# Fitting a nanobody to a helical face of a GGDEF domain

How does a protein grip a surface that mixes hydrocarbon with amides and charges? The site here was largely helical, with leucine, valine and isoleucine set among asparagines, lysines and glutamate. Covering nonpolar groups can pay, but burying polar ones without a partner costs energy.

The target was a GGDEF domain-containing protein from Clostridioides difficile, possibly just one domain of it: MILFKRISNPTYTDFANTDYLTGLKNRNAFEIDMNNLNNSNLKNLISIISIDLDGLKKINDKFGHQTGDLYIKQASKIIQYVINKKYIVYRIGGDEYIIILKNLSHKEINNIINNINLKIVEENSTNELKLSMSIGYAIFDEKVDVSLFDTYRRADSQMYDNKRKINKQYQ

The starting binder was a nanobody: QVQLQESGGGLVQAGGSLRLSCVASGRIFSINMVVWFRQAPGKERKFVAAIANGLSASAESVKGRFTISRDNAKNTVHLQMNSLKPEDTAVYYCHSWDVLLGEHYWGKGTQVTVSS

The predicted pose of the binder on its target:
């Protein structure tokens, strides 16, 4: 129960580890959790999904920062809906989200990503503000990763590769 | 190389039915999201329905009338279109996304025309 953390030092801890706009864990929480996992027996079970919101700068420039904040909140709600509290979701930058996964196969991770994309397509069918995400993932692989931060970098690299392919195909 | 081919389009009177099919080479549909889009002349391409590993979604304009389904044994996705209206007239496109490869595949489309 998070209540005990609030009693001992609740406001400072929540502020330091929580993204105020979305209520997700922030970059500080992500780095702490990654260090803890990297030094634990669970390291070999970890996978990472990296997500980047497409077009946030364009939305801010065209419609203002309040609209950009709504875009970020909508993305957060979609991700949290699909994850349904099973895994930890972080917002670590203006347009970047991370999900830390445990003990999942490539097929299971692909199912999660497909469910996120399905929800996006469904929401876009009724919303004026069209949401778009670029997504990549990586499973910890001791043959190429020294640490879980290497796993994160591979997930991030795949995400950017997918971003380039998507933009190319829709041009 | 993955190829998508749509079939089943045609001319039908309002209130009628059509069943569209999208066939893919290989095993792509077993792990991919598949989406039907439609494009009326001079209009932008619009979402119709999607299926991903046992879950499906439909545009509000077609809910209750269109049903998307998958036959993994034949690597085929179907769109059953009932109670067709003239506003359903469009070219219907099948789209598949392979997340592992980051690849998007499109068919050439099949024409659906609904007359009064």
């Amino acid at each position: 129960m998070i209540l005990f953390k609030r009693i001992s030092n609740p406001t400072y801890t929540d502020f330091a580890n929580t993204d105020y706009l979305t209520g997700l864990k922030n970059r500080n929480a992500f780095e702490i959790d990654m260090n803890n996992l990297n030094n634990s027996n669970l390291k070999n079970l970890i996978s990472i999904i990296s997500i980047d919101l497409d077009g946030l700068k364009k939305i801010n420039d065209k419609f203002g920062h309040q609209t950009g904040d709504l875009y970020i909140k909508q993305a957060s709600k979609i991700i949290q809906y699909v994850i349904n509290k099973k895994y930890i979701v972080y917002r670590i930058g203006g347009d970047e989200y991370i999900i830390i996964l445990k003990n999942l196969s490539h097929k299971e991770i692909n199912n999660i990503i497909n469910n996120i994309n399905l929800k996006i397509v469904e929401e876009n069918s009724t919303n004026e503000l069209k949401l778009s995400m670029s997504i990549g993932y990586a499973i910890f692989d001791e043959k190429v990763d020294v640490s879980l931060f290497d796993t994160y970098r591979r997930a991030d690299s795949q995400m950017y590769d997918n971003k380039r392919k998507i933009n190319k195909q829709y041009q | 190389q993955v190829q998508l081919q749509e079939s089943g389009g045609g001319l039908v009177q309002a209130g009628g039915s059509l069943r569209l099919s999208c066939v893919a080479s290989g095993r792509i549909f077993s792990i991919n999201m598949v989406v039907w889009f439609r494009q009326a002349p001079g209009k932008e391409r619009k979402f119709v329905a999607a299926i991903a590993n046992g879950l499906s979604a439909s545009a509000e304009s077609v809910k209750g009338r269109f049903t998307i389904s998958r036959d993994n044994a034949k690597n085929t996705v179907h769109l059953q279109m009932n109670s067709l209206k003239p506003e359903d007239t469009a070219v219907y496109y099948c789209h598949s996304w392979d997340v592992l490869l980051g690849e998007h595949y499109w068919g050439k489309g099949t024409q659906v025309t609904v007359s009064s």

All structures and changes in binding described here were predicted, and none was measured. Numbering runs sequentially along each chain, without an antibody scheme. Every replacement was in the binder, made on the best design so far.

## Round 1: His95Met and His104Gln

In the binder's CDR3 loop, His95 grazed target Tyr170 and His104 rested against Gln169. Replacing both made no appreciable difference in silico, and the starting design stayed. Met95 had no lasting contact, while Gln104 hydrogen-bonded to Tyr170. That bond may merely have compensated for contacts given up.

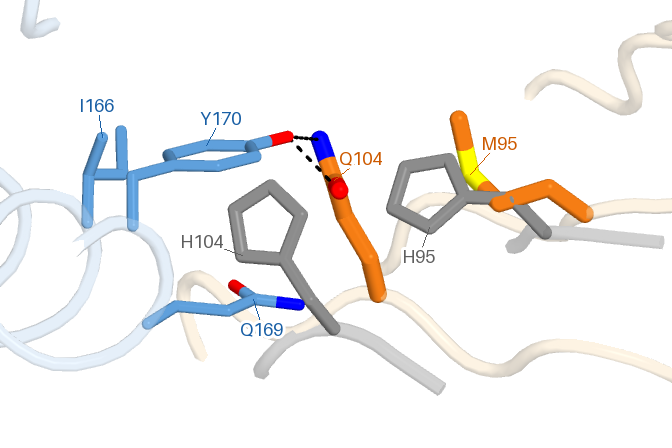
His104Gln and His95Met near target Ile166, Gln169 and Tyr170, with old side chains gray, new ones orange and target residues blue. Throughout, dashed lines are the polar contacts of just the one model drawn; some don't hold up in repeat predictions, and the text doesn't count them.

## Round 2: Asn53Ser

Asn53, in CDR2, lay against target Asn111. The serine variant outperformed the start in silico and became the best design so far. Ser53 kept that contact, while binder Ala50 and Ala52 took over from Ala57 against target Leu118, and binder Met33 reached Asn114. Perhaps the loop settled differently in this background.

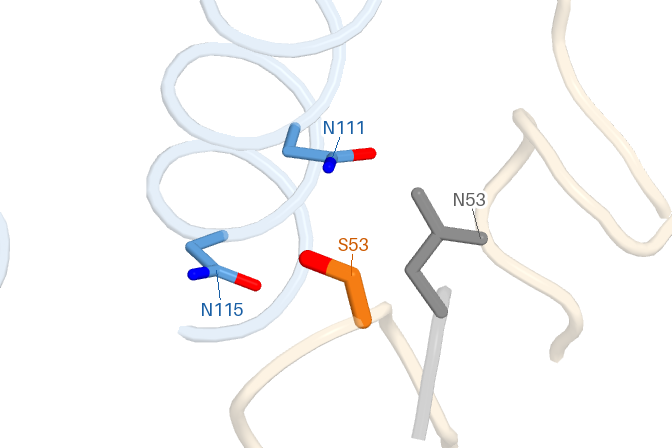
Asn53Ser beside target Asn111 and Asn115.

## Round 3: Trp97Phe

Trp97, in CDR3, leaned on target Asn117. Phenylalanine was computed to be favorable and was carried forward. It only brushed Asn114 and Asn117, so added contact did not explain the gain. The smaller ring may have been easier to accommodate.

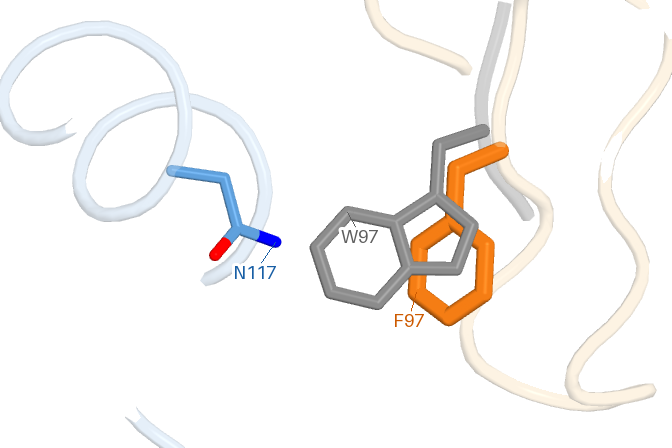
Trp97Phe beside target Asn117.

## Round 4: Ser30Trp, Ser53His, Leu55Gln and Ala59Ser

Ser30, in CDR1, skimmed target Lys107. In CDR2, Ser53 met Asn111, Leu55 covered Asn115 and Leu118, and Ala59 grazed Ser125. The combination underperformed in silico and was dropped.

Trp30 lay against Lys107, and His53 and Ser59 retained the old contacts. However, Gln55 hardly reached its neighbors, and binder Ala50 lost Leu118. Poorer coverage of that leucine was a plausible cause, though no replacement was tested alone.

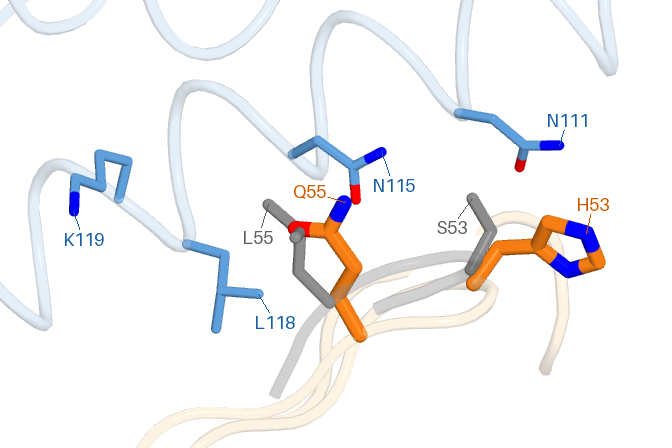
Leu55Gln and Ser53His near target Asn111, Asn115, Leu118 and Lys119.

## Round 5: Ile31Asp

Ile31, in CDR1, touched target Lys107 and hydrogen-bonded through its backbone to Asn114. Aspartate was computed to be about neutral, so isoleucine stayed. The Lys107 contact disappeared, with no salt bridge in its place, but the backbone bond survived, probably because it needed no particular side chain.

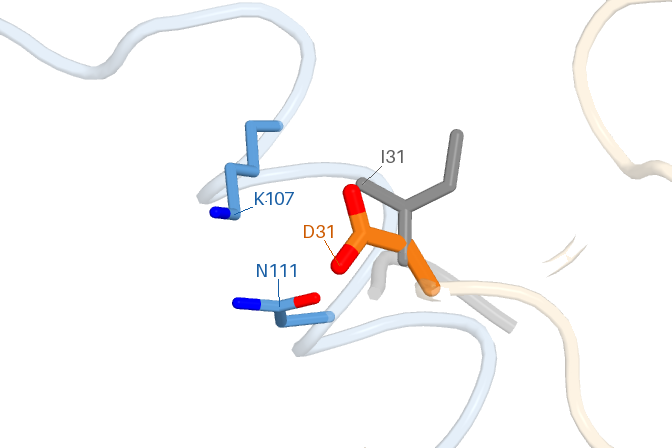
Ile31Asp near target Lys107 and Asn111.

## Round 6: Ala52Leu

Ala52, in CDR2, sat against target Asn114 and Leu118. Leucine was computed to be strongly unfavorable and was discarded. No reliable pose emerged, leaving no new contacts to inspect. A bulky hydrocarbon may have crowded the helix while offering its asparagines no hydrogen bonds.

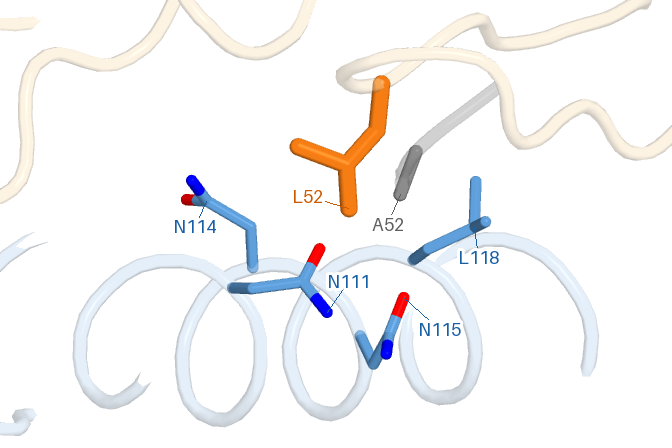
Ala52Leu among target Asn111, Asn114, Asn115 and Leu118.

## Round 7: Ile31Leu, Ile51Arg, Leu55Trp and Gly102Asn

Ile31 contacted target Lys107 and Asn114, Ile51 grazed Leu118, and Leu55 covered Asn115 and Leu118. Gly102, in CDR3, skimmed Asn162 and Lys165. This variant underperformed badly in silico and was set aside. It could not be placed with confidence. Added charge and bulk near Leu118 were possible causes, but the effects could not be separated.

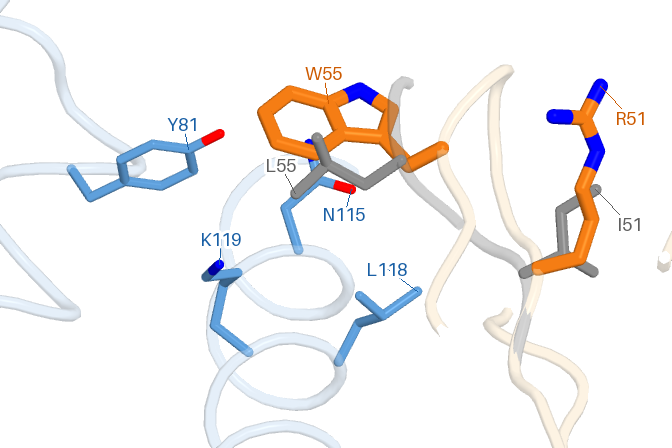
Leu55Trp and Ile51Arg, overlaid on the earlier design's pose, near target Asn115, Leu118 and Lys119.

## Round 8: Gly54Tyr, Leu55Phe, Ser56Arg and Ala59Leu

All four replacements enlarged CDR2 residues. Gly54 had no persistent target contact, Leu55 lay on Asn115 and Leu118, and Ser56 and Ala59 lightly touched Leu118 and Ser125, respectively. The set proved highly unfavorable in the calculation and was not kept. Its pose was uncertain. The combined bulk, or the loss of glycine's flexibility, might have distorted the loop.

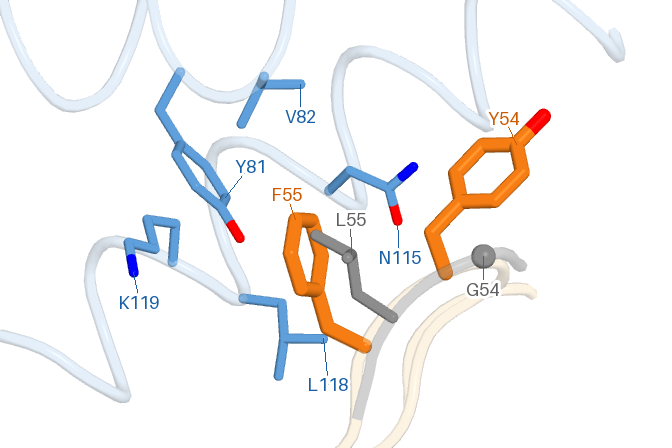
Leu55Phe and Gly54Tyr near target Tyr81, Val82, Asn115, Leu118 and Lys119.

## Round 9: Met33Leu, Ser53Asn, Leu101Arg and Gly102Asn

Met33, in CDR1, spanned target Asn114, Asn117 and Leu118, while Ser53 touched Asn111. In CDR3, the Leu101 backbone bonded to Lys165, and Gly102 grazed Asn162 and Lys165. Together, the replacements outperformed the best design so far in silico, and all were adopted.

Leu33 and Asn53 preserved the old contacts, and Arg101 had no stable one. Asn102 settled against Asn162 and Ile166, perhaps filling space that glycine had left empty, though the credit belonged to the group. The return of Asn53 showed that serine was not essential.

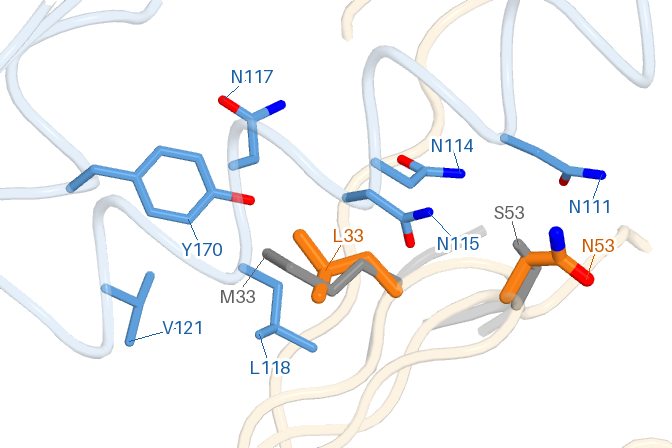
Met33Leu and Ser53Asn near target Asn111, Asn114, Asn117 and Leu118.

## Round 10: Leu33Arg, Leu55Ser, Ser56Thr and Phe97Tyr

Leu33 lay across target Asn114, Asn117 and Leu118, and Leu55 across Asn115, Leu118 and Lys119. Ser56 brushed Leu118, and Phe97 brushed Asn114 and Asn117. The computed effect was severely unfavorable, and nothing was carried forward. No trustworthy pose was found. Exchanging both leucines for polar residues may have stripped Leu118 of its nonpolar cover.

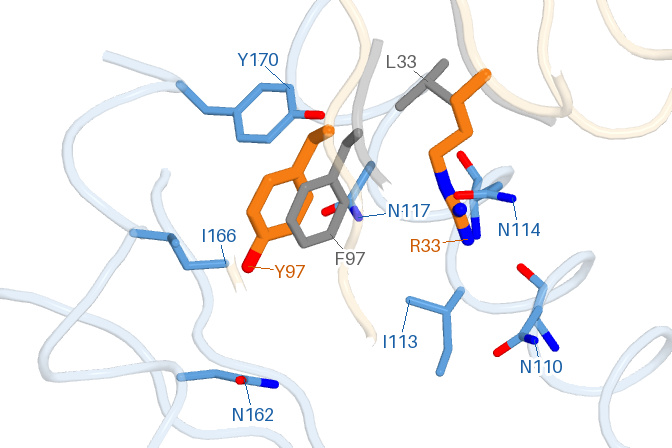
Leu33Arg and Phe97Tyr, overlaid on the earlier design's pose, near target Ile113, Asn114, Asn117 and Ile166.

## Round 11: Asp98Ile and Val99Ser

In CDR3, Asp98 had no regular target partner, and Val99 rested on Ile113. The pair was computed to be favorable, giving a new best design so far. Ile98 also stayed clear of the target, but the Ser99 backbone bonded to Asn162, and binder Asn102 gained contact with Lys165. The loop may have seated better, through either replacement or both.

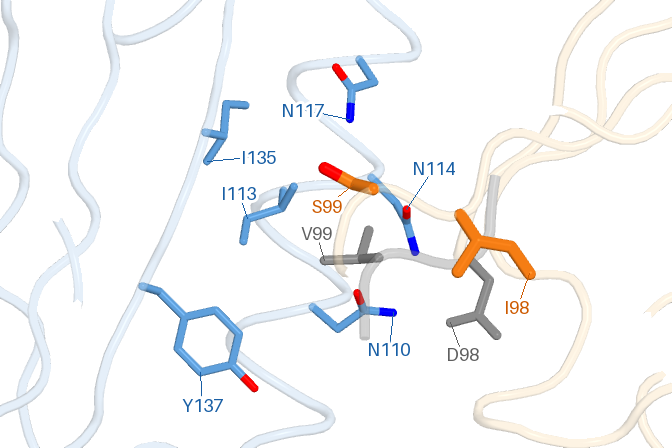
Val99Ser and Asp98Ile near target Ile113, Asn117, Ile135 and Tyr137.

## Round 12: Ile31Asp

By now, Ile31 had no sustained contact with the target. In this background, aspartate neither outperformed nor underperformed it in silico, and was not retained. The Asp31 backbone bonded to target Asn114, while binder Leu33 lost contact with that residue and framework Phe47 reached Glu122. These changes may have cancelled out.

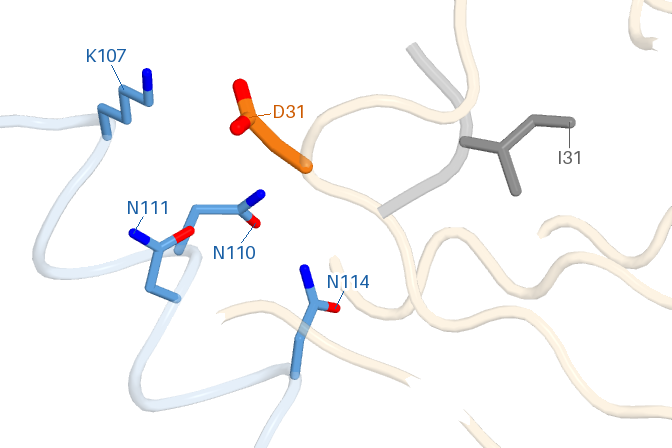
Ile31Asp, with the old binder overlaid on the new pose, near target Lys107, Asn110, Asn111 and Asn114.

## Round 13: Phe29Arg, Phe97Ser, Ser99Arg and Leu100Ile

Phe29, in CDR1, made no steady contact. In CDR3, Phe97 met target Asn117, the Ser99 backbone bonded to Asn162, and Leu100 leaned on Tyr137. The variant underperformed by a wide margin in silico and was rejected.

Ile100 touched Gly136, Tyr137 and Gln158 and took over the backbone bond to Asn162, while Arg99 reached Asn117. But neither Arg29 nor Ser97 engaged the target, and binder Arg101 lost a backbone bond it had formed to Lys165. Removing the phenylalanines may have cost loop support that the new contacts could not repay.

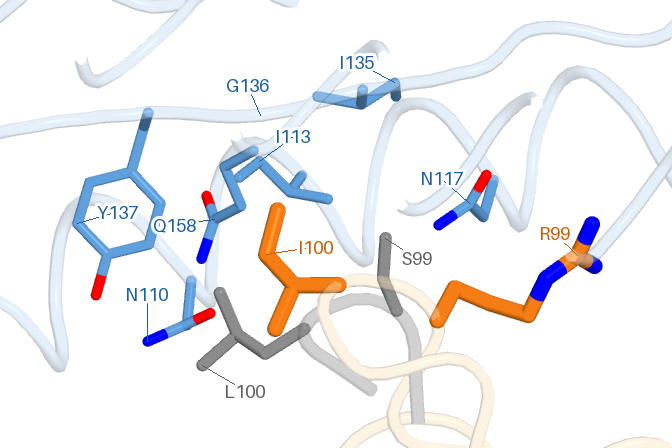
Leu100Ile and Ser99Arg near target Asn117, Gly136, Tyr137 and Gln158.

## Round 14: Ser58Tyr

Ser58, in CDR2, had no lasting target contact. Tyrosine left predicted binding essentially unchanged, so serine remained. The ring found no partner either, which probably explained the indifference. Elsewhere, binder Ile31 regained its backbone bond to target Asn114 as Leu33 lost touch with that residue.

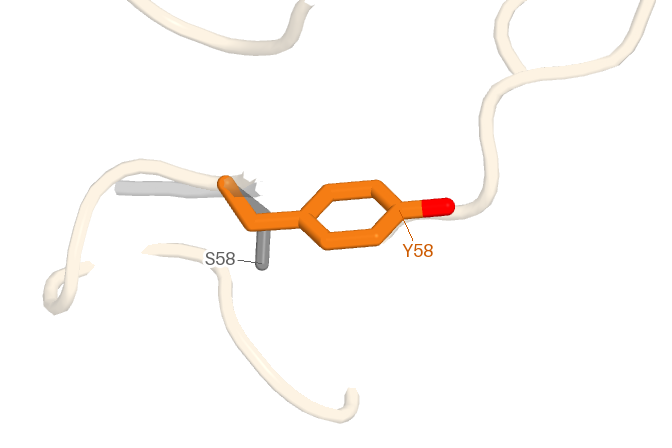
Ser58Tyr, with no target residue close enough to be drawn.

## Round 15: Asn32Asp, Ala52Asn, Leu55Val and Asn102Tyr

Asn32, in CDR1, touched target Asn114, Ala52 met Asn114 and Leu118, and Leu55 covered Asn115, Leu118 and Lys119. Asn102 lay against Asn162, Lys165 and Ile166 and bonded to the Asn162 backbone. In silico, the variant ran about level with the best design so far, which stayed.

The pose shifted. Asn52 hydrogen-bonded to Asn111, Asn114 and Asn115, so this position could accept something larger than alanine, at least a polar residue in this combination. Tyr102 kept the old neighbors but bonded to the Met133 backbone. Meanwhile, Asp32 and Val55 made only glancing contact, and binder Val35, Asn53 and Phe97 lost theirs. New hydrogen bonds apparently offset lost packing.

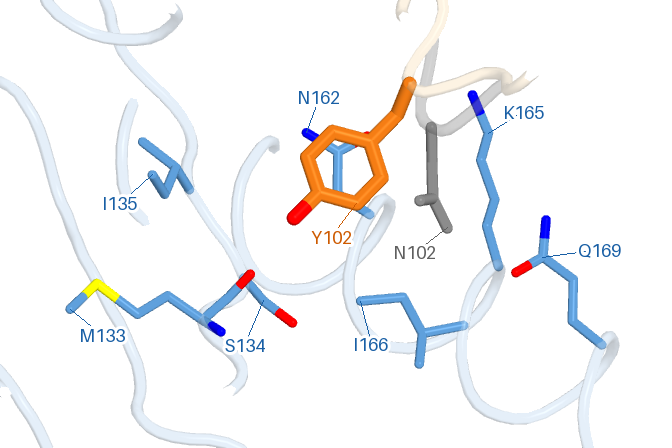
Asn102Tyr near target Met133, Asn162, Lys165 and Ile166.

## What this target wants

The overall best design came from round 11 and far outperformed the start in silico, with a confidently predicted interface. It carried Met33Leu, Trp97Phe, Asp98Ile, Val99Ser, Leu101Arg and Gly102Asn.

Its sequence was: QVQLQESGGGLVQAGGSLRLSCVASGRIFSINLVVWFRQAPGKERKFVAAIANGLSASAESVKGRFTISRDNAKNTVHLQMNSLKPEDTAVYYCHSFISLRNEHYWGKGTQVTVSS

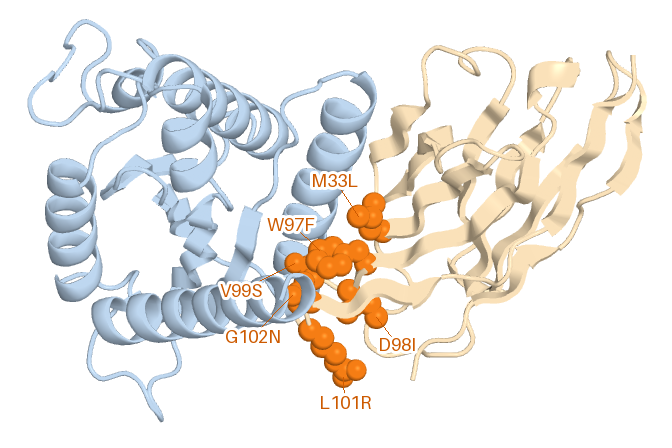
The whole final complex, with the target pale blue, the binder pale orange and side chains that differ from the start as orange spheres.

The predictions favored nonpolar cover for target Leu118, supplied by binder Leu33, Ala50, Ala52 and Leu55, with Val35 and Phe47 against target Val121. Binder Asn32 and Asn53 met target Asn114 and Asn111, and position 53 also accepted serine. Position 52 suited alanine, or asparagine in a shifted pose.

In CDR3, the predictions preferred phenylalanine to tryptophan at position 97, beside target Asn117, and retained Leu100 against Tyr137. Ser99 and Arg101 contributed backbone bonds to target Asn162 and Lys165. Asn102 bonded to the Asn162 backbone and lay against Lys165 and Ile166, where tyrosine also fitted.

The clearest thing to avoid was leucine at position 52. Combinations that loaded CDR2 with bulk, made position 55 polar or removed both Phe29 and Phe97 were also computed to be unfavorable, though individual blame remained uncertain. Overall, the predictions favored moderately sized hydrocarbons over the target's nonpolar patch, with hydrogen bonds along its edge.